Engineer: The target is dihydropteroate synthase from Thermoanaerobacteraceae: MKSEILKIDNLSEAKNELKKLNIEDVSVAIMASKAVFCVIKLKDVHPAAANIIKQEMLALGGEAAVERGCINMSIEKSQVVIMGTLKQYLKLLSKLKMQSGYFGLDIVIKEISEKIEPLLN

The starting nanobody, numbered sequentially like the target, is: EVQLVESGGGLVQPGGSLRLSCAASGFRIDLYLMSWVRQAPGKGLEWIGRITVSGRTYYNPSLKSLVTISRDNSKNTLYLQMNSLRAEDTATYYCARMDLYDAITGGGFDIWGQGTTVTVSS

Predicted complex (target, then binder):
């Protein structure tokens, strides 16, 4: 038995690796987005939006780090570091769109979408 | 309520041009993948192209030189510009919405317009 670390940077690379296992195309499509991980830093995020991003990403099994002071609104803006798989980002975006009219979440949605679009191919 | 309404169809001569509009309500078009799809009489659906959240456009290779997709976010409206029209471009034209997750997982379009008919005839 041997092992190796794979460097998978986008959906195409993930699919190519999974196809080597003679898995059905539909199963590859479902799994591939779980094999792409990225960390996105946002700047100048409203503290309420930062808290929403963190709560939603935690619920998805990902993570987001926010600045001290977001919880009690003692700061006006926060940096946010989001960490997760491509699937988690896609689900996060779907959830944020339901709240997009508040706290600049529409801007957050656009920024995340623009950063992950190259990863989709 | 979420709705897409196409307009701008009609009769056009071969070689002519036409711009179709798709007005959206109940959601922002710049937060979704927005596509144009057409269906010629008696035929299946043919994907024309899409515009992404970031504004990048992708086209069916067979139609790429003939069509342009754009949007006006302030009017929440998607556009399809068609040039050098031929009889084979006669079809009902639809705009459709897709969430980015559905695009990746093989889901379909979740919202469709009613369509607008283009007839290319002498």
């Amino acid at each position: 038995m041997k092992s190796e670390i794979l460097k998978i940077d986008n959906l195409s690379e993930a699919k190519n690796e999974l196809k080597k296992l003679n898995i059905e195309d539909v199963s590859v499509a479902i799994m591939a987005s779980k094999a792409v991980f990225c960390v996105i830093k946002l700047k100048d995020v409203h503290p309420a939006a930062a808290n929403i991003i963190k709560q939603e990403m935690l619920a998805l099994g990902g993570e987001a780090a926010v600045e001290r002071g977001c919880i009690n609104m003692s700061i006006e803006k926060s940096q946010v570091v989001i960490m997760g798989t491509l699937k988690q980002y896609l689900k996060l975006l779907s959830k944020l769109k339901m709240q997009s009219g508040y706290f600049g979440l529409d801007i957050v949605i656009k920024e995340i979408s623009e950063k992950i679009e190259p990863l989709l191919n | 309520e979420v709705q897409l309404v196409e307009s701008g169809g009609g009769l056009v001569q071969p070689g002519g041009s036409l711009r179709l509009s798709c007005a959206a309500s109940g959601f922002r078009i710049d937060l979704y993948l927005m596509s144009w799809v057409r269906q010629a009489p008696g035929k299946g659906l043919e994907w024309i192209g899409r515009i992404t959240v970031s504004g990048r456009t992708y086209y069916n290779p067979s139609l790429k030189s003939l069509v342009t997709i754009s949007r006006d976010n302030s009017k929440n409206t998607l556009y399809l510009q068609m040039n050098s029209l031929r009889a084979e471009d006669t079809a009902t034209y639809y705009c459709a919405r897709m969430d980015l997750y559905d695009a990746i997982t093989g889901g379909g379009f979740d919202i469709w317009g009613q369509g607008t008919t283009v007839t290319v005839s002498s």

Analyst: All structures and outcomes here are computed predictions about the interface, with no experiment behind them.

Engineer: What happens in the first round, with S54G in the binder's CDR2 and D99G in CDR3?

Analyst: The pair ranks far worse. Originally, binder Ser54 hydrogen-bonds to target Glu117, while binder Asp99 hydrogen-bonds to target Ser94 and forms a salt bridge with target Lys97. Glycine removes both side chains and may loosen the loops. The variant has no reliable placement, and neither edit can be blamed alone.

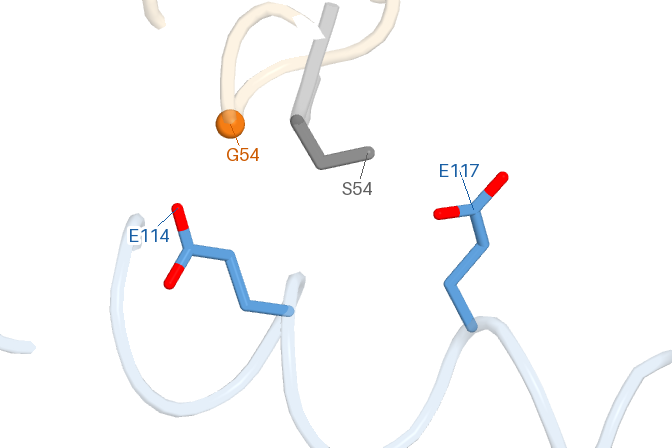
S54G beside target Glu114 and Glu117, with the old side chain gray, the new residue orange and target residues blue. Dashes in these pictures mark polar contacts in a single prediction; the text follows the consensus of the predictions, so the two can differ.

Engineer: What about Y32D, T52E and Y101I, one in each CDR?

Analyst: Together they are predicted to be neutral, so the starting design stays. Binder Asp32 gains a salt bridge to target Lys97, but binder Asp99 loses its bonds. Binder Glu52 replaces a hydrogen bond to target Glu117 with a like-charge contact, and binder Ile101 only grazes the helix where tyrosine rested. Gains and losses may cancel.

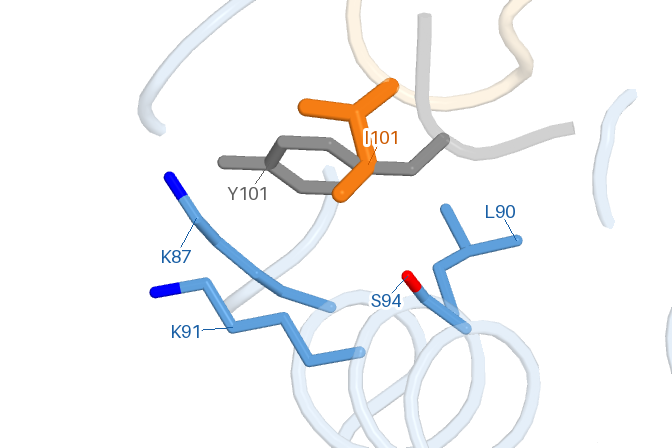
Y101I with target Lys87, Leu90, Lys91 and Ser94.

Engineer: And V53I and S54G in CDR2, with A103Y in CDR3?

Analyst: Predicted affinity falls. Beforehand, binder Val53 lies against target Lys110 and Ser113, and binder Ala103 has no steady partner. Losing the serine's side-chain bond to target Glu117 may contribute, but the variant's position is too uncertain to explain the result.

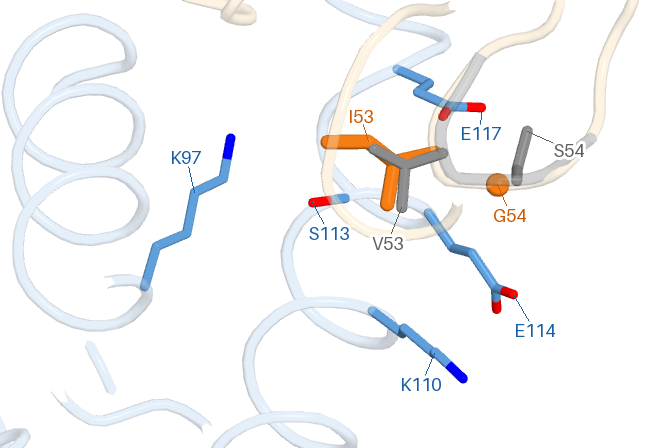
V53I and S54G with target Lys97, Lys110, Ser113, Glu114 and Glu117.

Engineer: How does R56Y in CDR2 fare?

Analyst: It ranks better and becomes the best design so far. Binder Arg56 has no lasting target contact, whereas tyrosine brushes target Glu117. The ring may cover the edge of the interface, though so light a contact explains little.

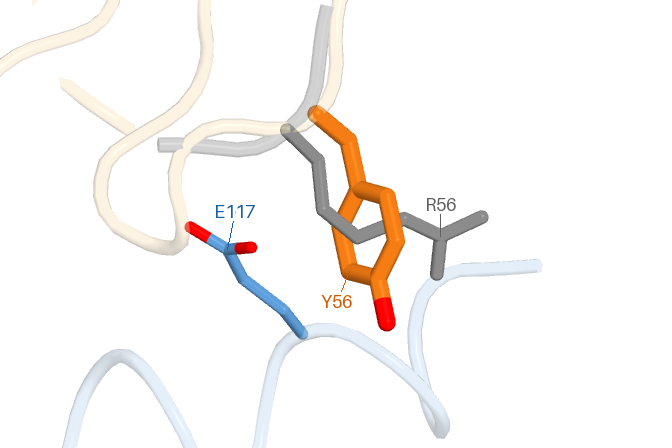
R56Y near target Glu117.

Engineer: With Tyr56 carried forward, what does nearby S54A do?

Analyst: It is predicted to be deleterious. Alanine keeps the backbone hydrogen bond to target Glu117 but lacks the hydroxyl that gives serine its side-chain bond, which probably accounts for the cost in this design.

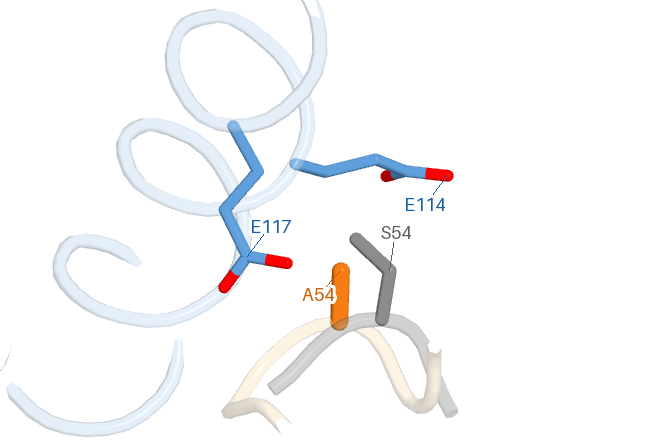
S54A with target Glu114 and Glu117.

Engineer: What comes of L31E in CDR1?

Analyst: Predicted affinity falls sharply. Binder Leu31 nestles against target Ile109 and Lys110 and makes a backbone hydrogen bond to target Lys97. With glutamate, no dependable binding arrangement emerges, plausibly because burying a charge against nonpolar surface is costly.

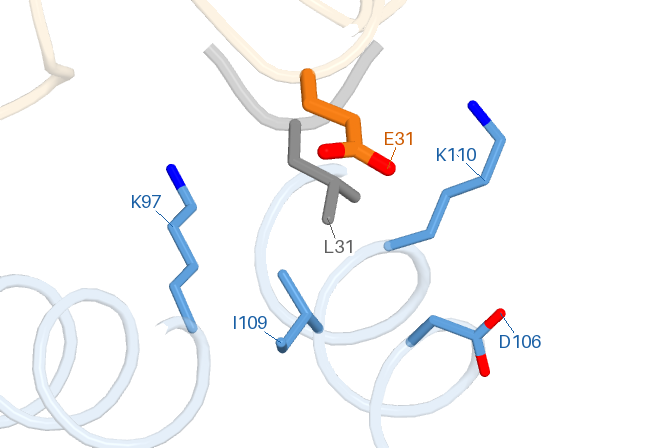
L31E among target Lys97, Asp106, Ile109 and Lys110.

Engineer: And R28F, in the same loop?

Analyst: That ranks far worse. Binder Arg28 lies against target Asp106 and forms a salt bridge with it. Phenylalanine cannot pair with that charge, a likely reason the variant cannot be placed with confidence.

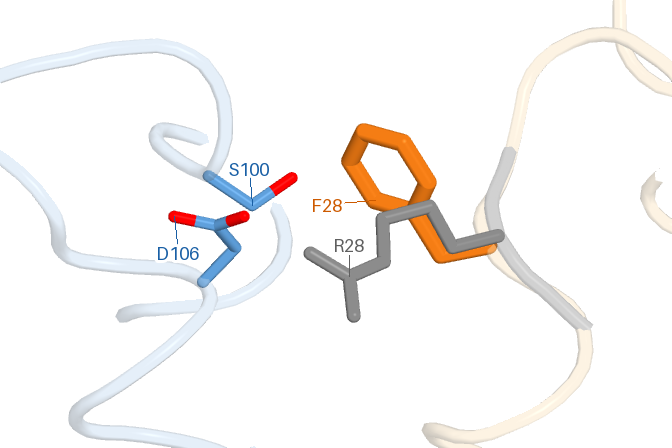
R28F near target Ser100 and Asp106.

Engineer: What does T52V do in CDR2?

Analyst: The design ranks worse. Valine resembles threonine in shape and still touches target Glu117, but the hydrogen bond is gone. A new contact between binder Leu100 and target Ile116 apparently does not make up for it.

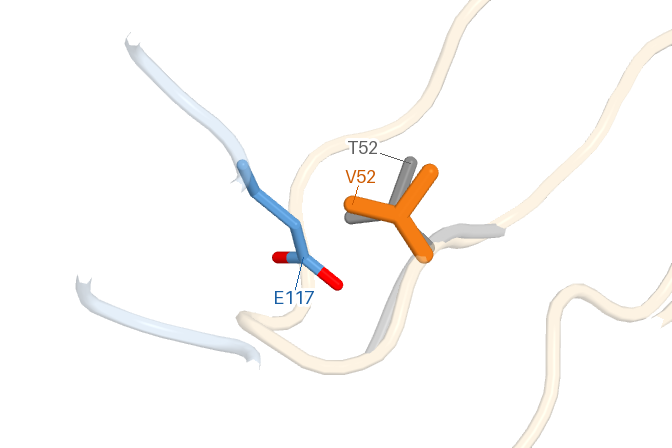
T52V beside target Glu117.

Engineer: How about Y101E with T105Y in CDR3?

Analyst: Predicted affinity holds about level, and neither is kept. Binder Glu101 gives up tyrosine's contact with target Lys87 but adds a salt bridge to target Lys91 and a hydrogen bond to target Ser94. Binder Tyr105 trades threonine's contact with target Ile30 for glancing ones nearby. The effects may offset each other.

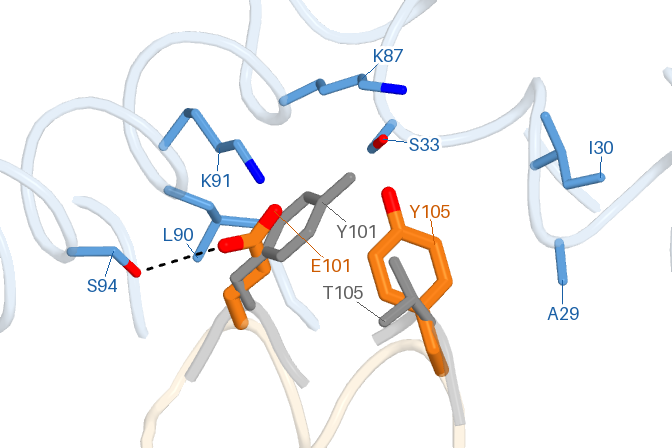
Y101E and T105Y with target Ala29, Ile30, Ser33, Lys87, Leu90, Lys91 and Ser94.

Engineer: What about V53I in CDR2 with I104V in CDR3?

Analyst: Predicted affinity rises, and both join Tyr56 in the best design so far. The larger binder Ile53 keeps valine's contacts and also presses against target Glu117. Binder Val104 leaves target Leu11 but stays on target Leu90 and Leu120. Elsewhere, binder Leu100 reaches target Ile116 and binder Thr52 loses its hydrogen bond. A closer overall fit is plausible, but the credit cannot be divided.

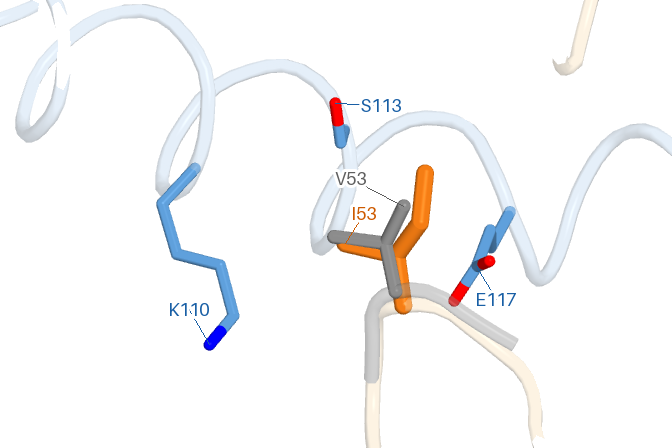
V53I with target Lys110, Ser113 and Glu117.

Engineer: From there, how do R28K in CDR1 and Y101T in CDR3 fare?

Analyst: They rank worse. Binder Lys28 preserves the salt bridge to target Asp106. Binder Thr101 only skims target Leu90 and Ser94, where tyrosine lay against Leu90 and Lys91, and binder Asp99 loses its bond to target Ser94. Reduced packing is a reasonable suspect, though lysine could contribute too.

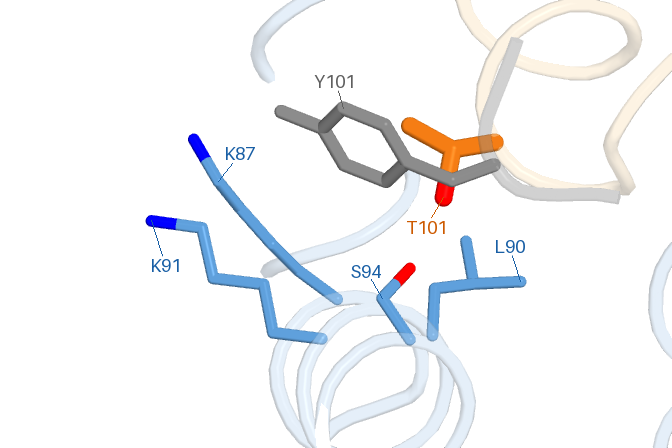
Y101T with target Lys87, Leu90, Lys91 and Ser94.

Engineer: And R28Q alone?

Analyst: Predicted affinity falls. Glutamine loses the salt bridge and makes only faint contact with target Ser100, Asp106 and Lys110. Alongside the phenylalanine result, this suggests that the position needs a positive charge.

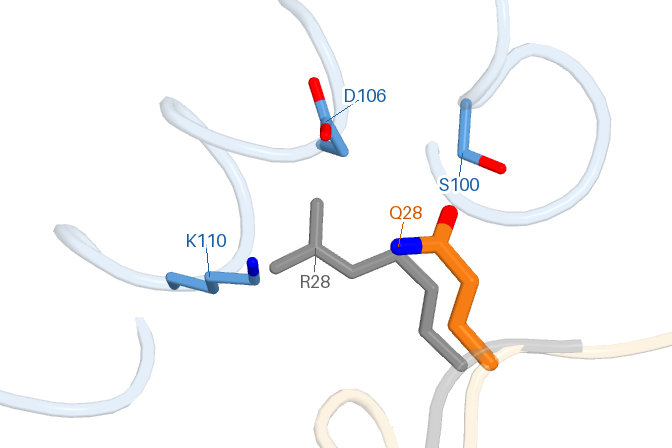
R28Q near target Ser100, Asp106 and Lys110.

Engineer: What follows from T52D in CDR2 plus D99I and L100K in CDR3?

Analyst: The combination is predicted to be strongly deleterious. There is no trustworthy placement, so only the old contacts offer clues. Binder Asp52 would put a negative charge near target Glu117, binder Ile99 cannot keep aspartate's polar bonds, and binder Lys100 would bring a charge among target Leu90, Ile116 and Leu120. Any of these could hurt.

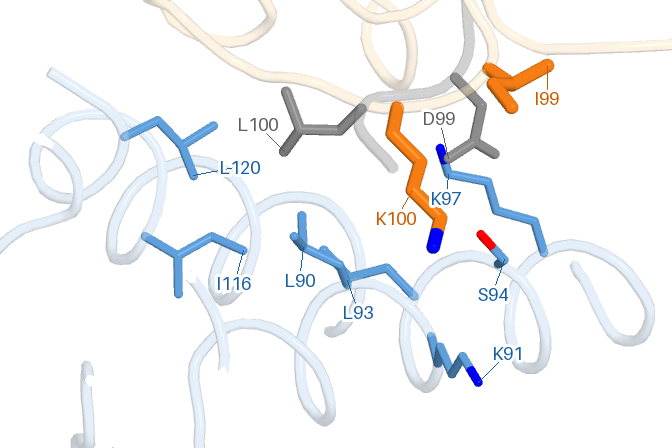
L100K and D99I, laid onto the earlier design's pose, with target Leu90, Lys91, Leu93, Ser94, Lys97, Ile116 and Leu120.

Engineer: What about Y32W, S54A and T105V, spread across the three CDRs?

Analyst: This round is predicted to be beneficial, and all three enter the best design so far. Binder Trp32 offers target Lys97 a broader ring than tyrosine does, and binder Val105 meets target Ile30, where threonine had lost steady contact. Binder Ala54 gives up the hydroxyl bond but settles against target Glu114 and Glu117, while binder Thr52 regains its bond to that same Glu117. Since S54A alone ranks worse in an earlier design, its cost may be outweighed or altered by its new surroundings.

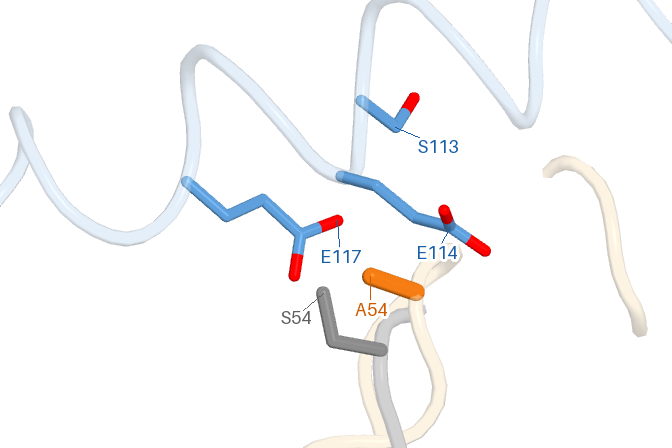
S54A with target Ser113, Glu114 and Glu117.

Engineer: How do T52N in CDR2 and L100Y in CDR3 compare with that?

Analyst: They rank worse. Binder Asn52 still hydrogen-bonds to target Glu117, and binder Tyr100 keeps leucine's contacts while adding target Leu93 and a bond to Glu117. However, binder Ile53 and Ala54 lose their backbone bonds to that glutamate, and binder Val104 leaves target Leu120. The new side chains may displace better-fitting neighbors.

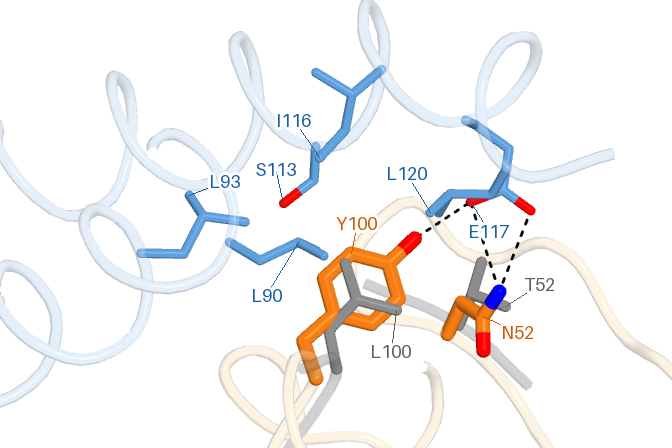
L100Y and T52N with target Leu90, Leu93, Ser113, Ile116, Glu117 and Leu120.

Engineer: What if W32Y and V104I restore two starting residues?

Analyst: Predicted affinity falls steeply. Binder Tyr32 still contacts target Lys97, while binder Ile104 keeps target Leu120 and exchanges Leu90 for Leu11. These modest shifts do not explain so large a drop, though it suggests that tryptophan, valine or both matter here.

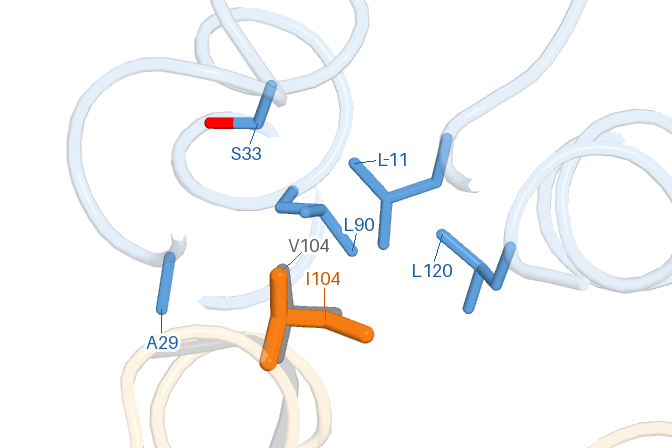
V104I with target Leu11, Ala29, Ser33, Leu90 and Leu120.

Engineer: And D99P in CDR3?

Analyst: It ranks far worse, with no convincing bound arrangement. Proline cannot reproduce aspartate's hydrogen bond to target Ser94 or its salt bridge to target Lys97, and it may also distort the loop.

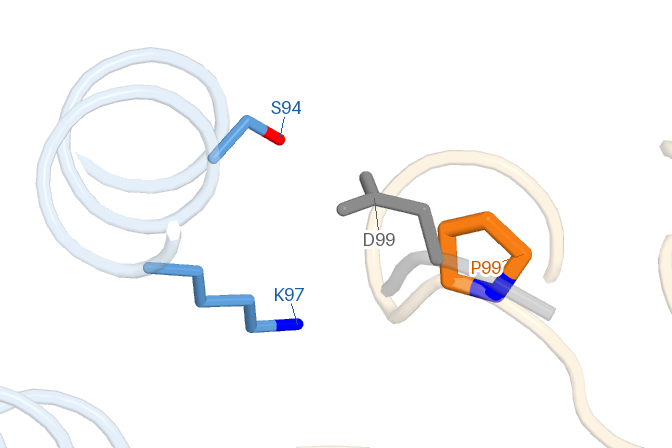
D99P beside target Ser94 and Lys97.

Engineer: Which design is best overall?

Analyst: The one carrying Y32W, V53I, S54A, R56Y, I104V and T105V. It ranks far better than the start, and its predicted interface is moderately confident. Its sequence is: EVQLVESGGGLVQPGGSLRLSCAASGFRIDLWLMSWVRQAPGKGLEWIGRITIAGYTYYNPSLKSLVTISRDNSKNTLYLQMNSLRAEDTATYYCARMDLYDAVVGGGFDIWGQGTTVTVSS

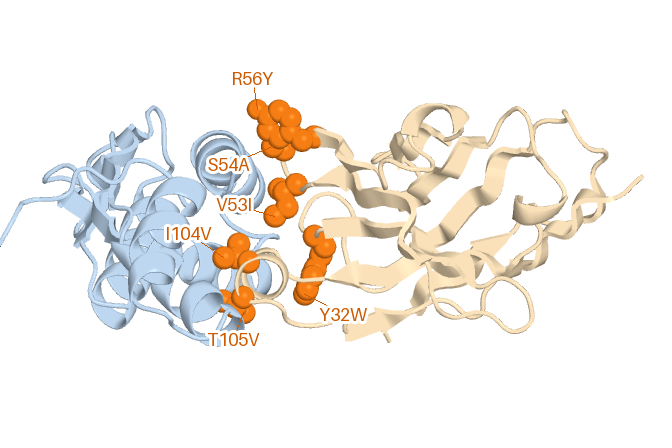
The whole final complex, with the target pale blue, the binder pale orange and side chains that differ from the start as orange spheres.

Engineer: So what does this target want from a binder?

Analyst: The predictions favor complementary charges: binder Arg28, Asp30 and Asp99 opposite target Asp106, Lys110 and Lys97, respectively, although Asp30 is never varied. They also favor nonpolar packing, with binder Leu31 on target Ile109, binder Leu100 and Val104 on target Leu90 and Leu120, and binder Val105 on target Ile30. Aromatic binder Trp32 and Tyr101 lie along target lysines, though both positions accept an acidic residue within combinations predicted to be neutral.

Around target Glu117, the favored binder arrangement is a hydroxyl at Thr52, backbone bonds from Ile53 and Ala54, and a ring at Tyr56. Several of these preferences rest on grouped edits. The predictions argue against removing the charge at binder position 28, putting charges at 31 or 100, using glycine at 54, replacing Asp99, and adding contacts at the expense of the backbone bonds to target Glu117.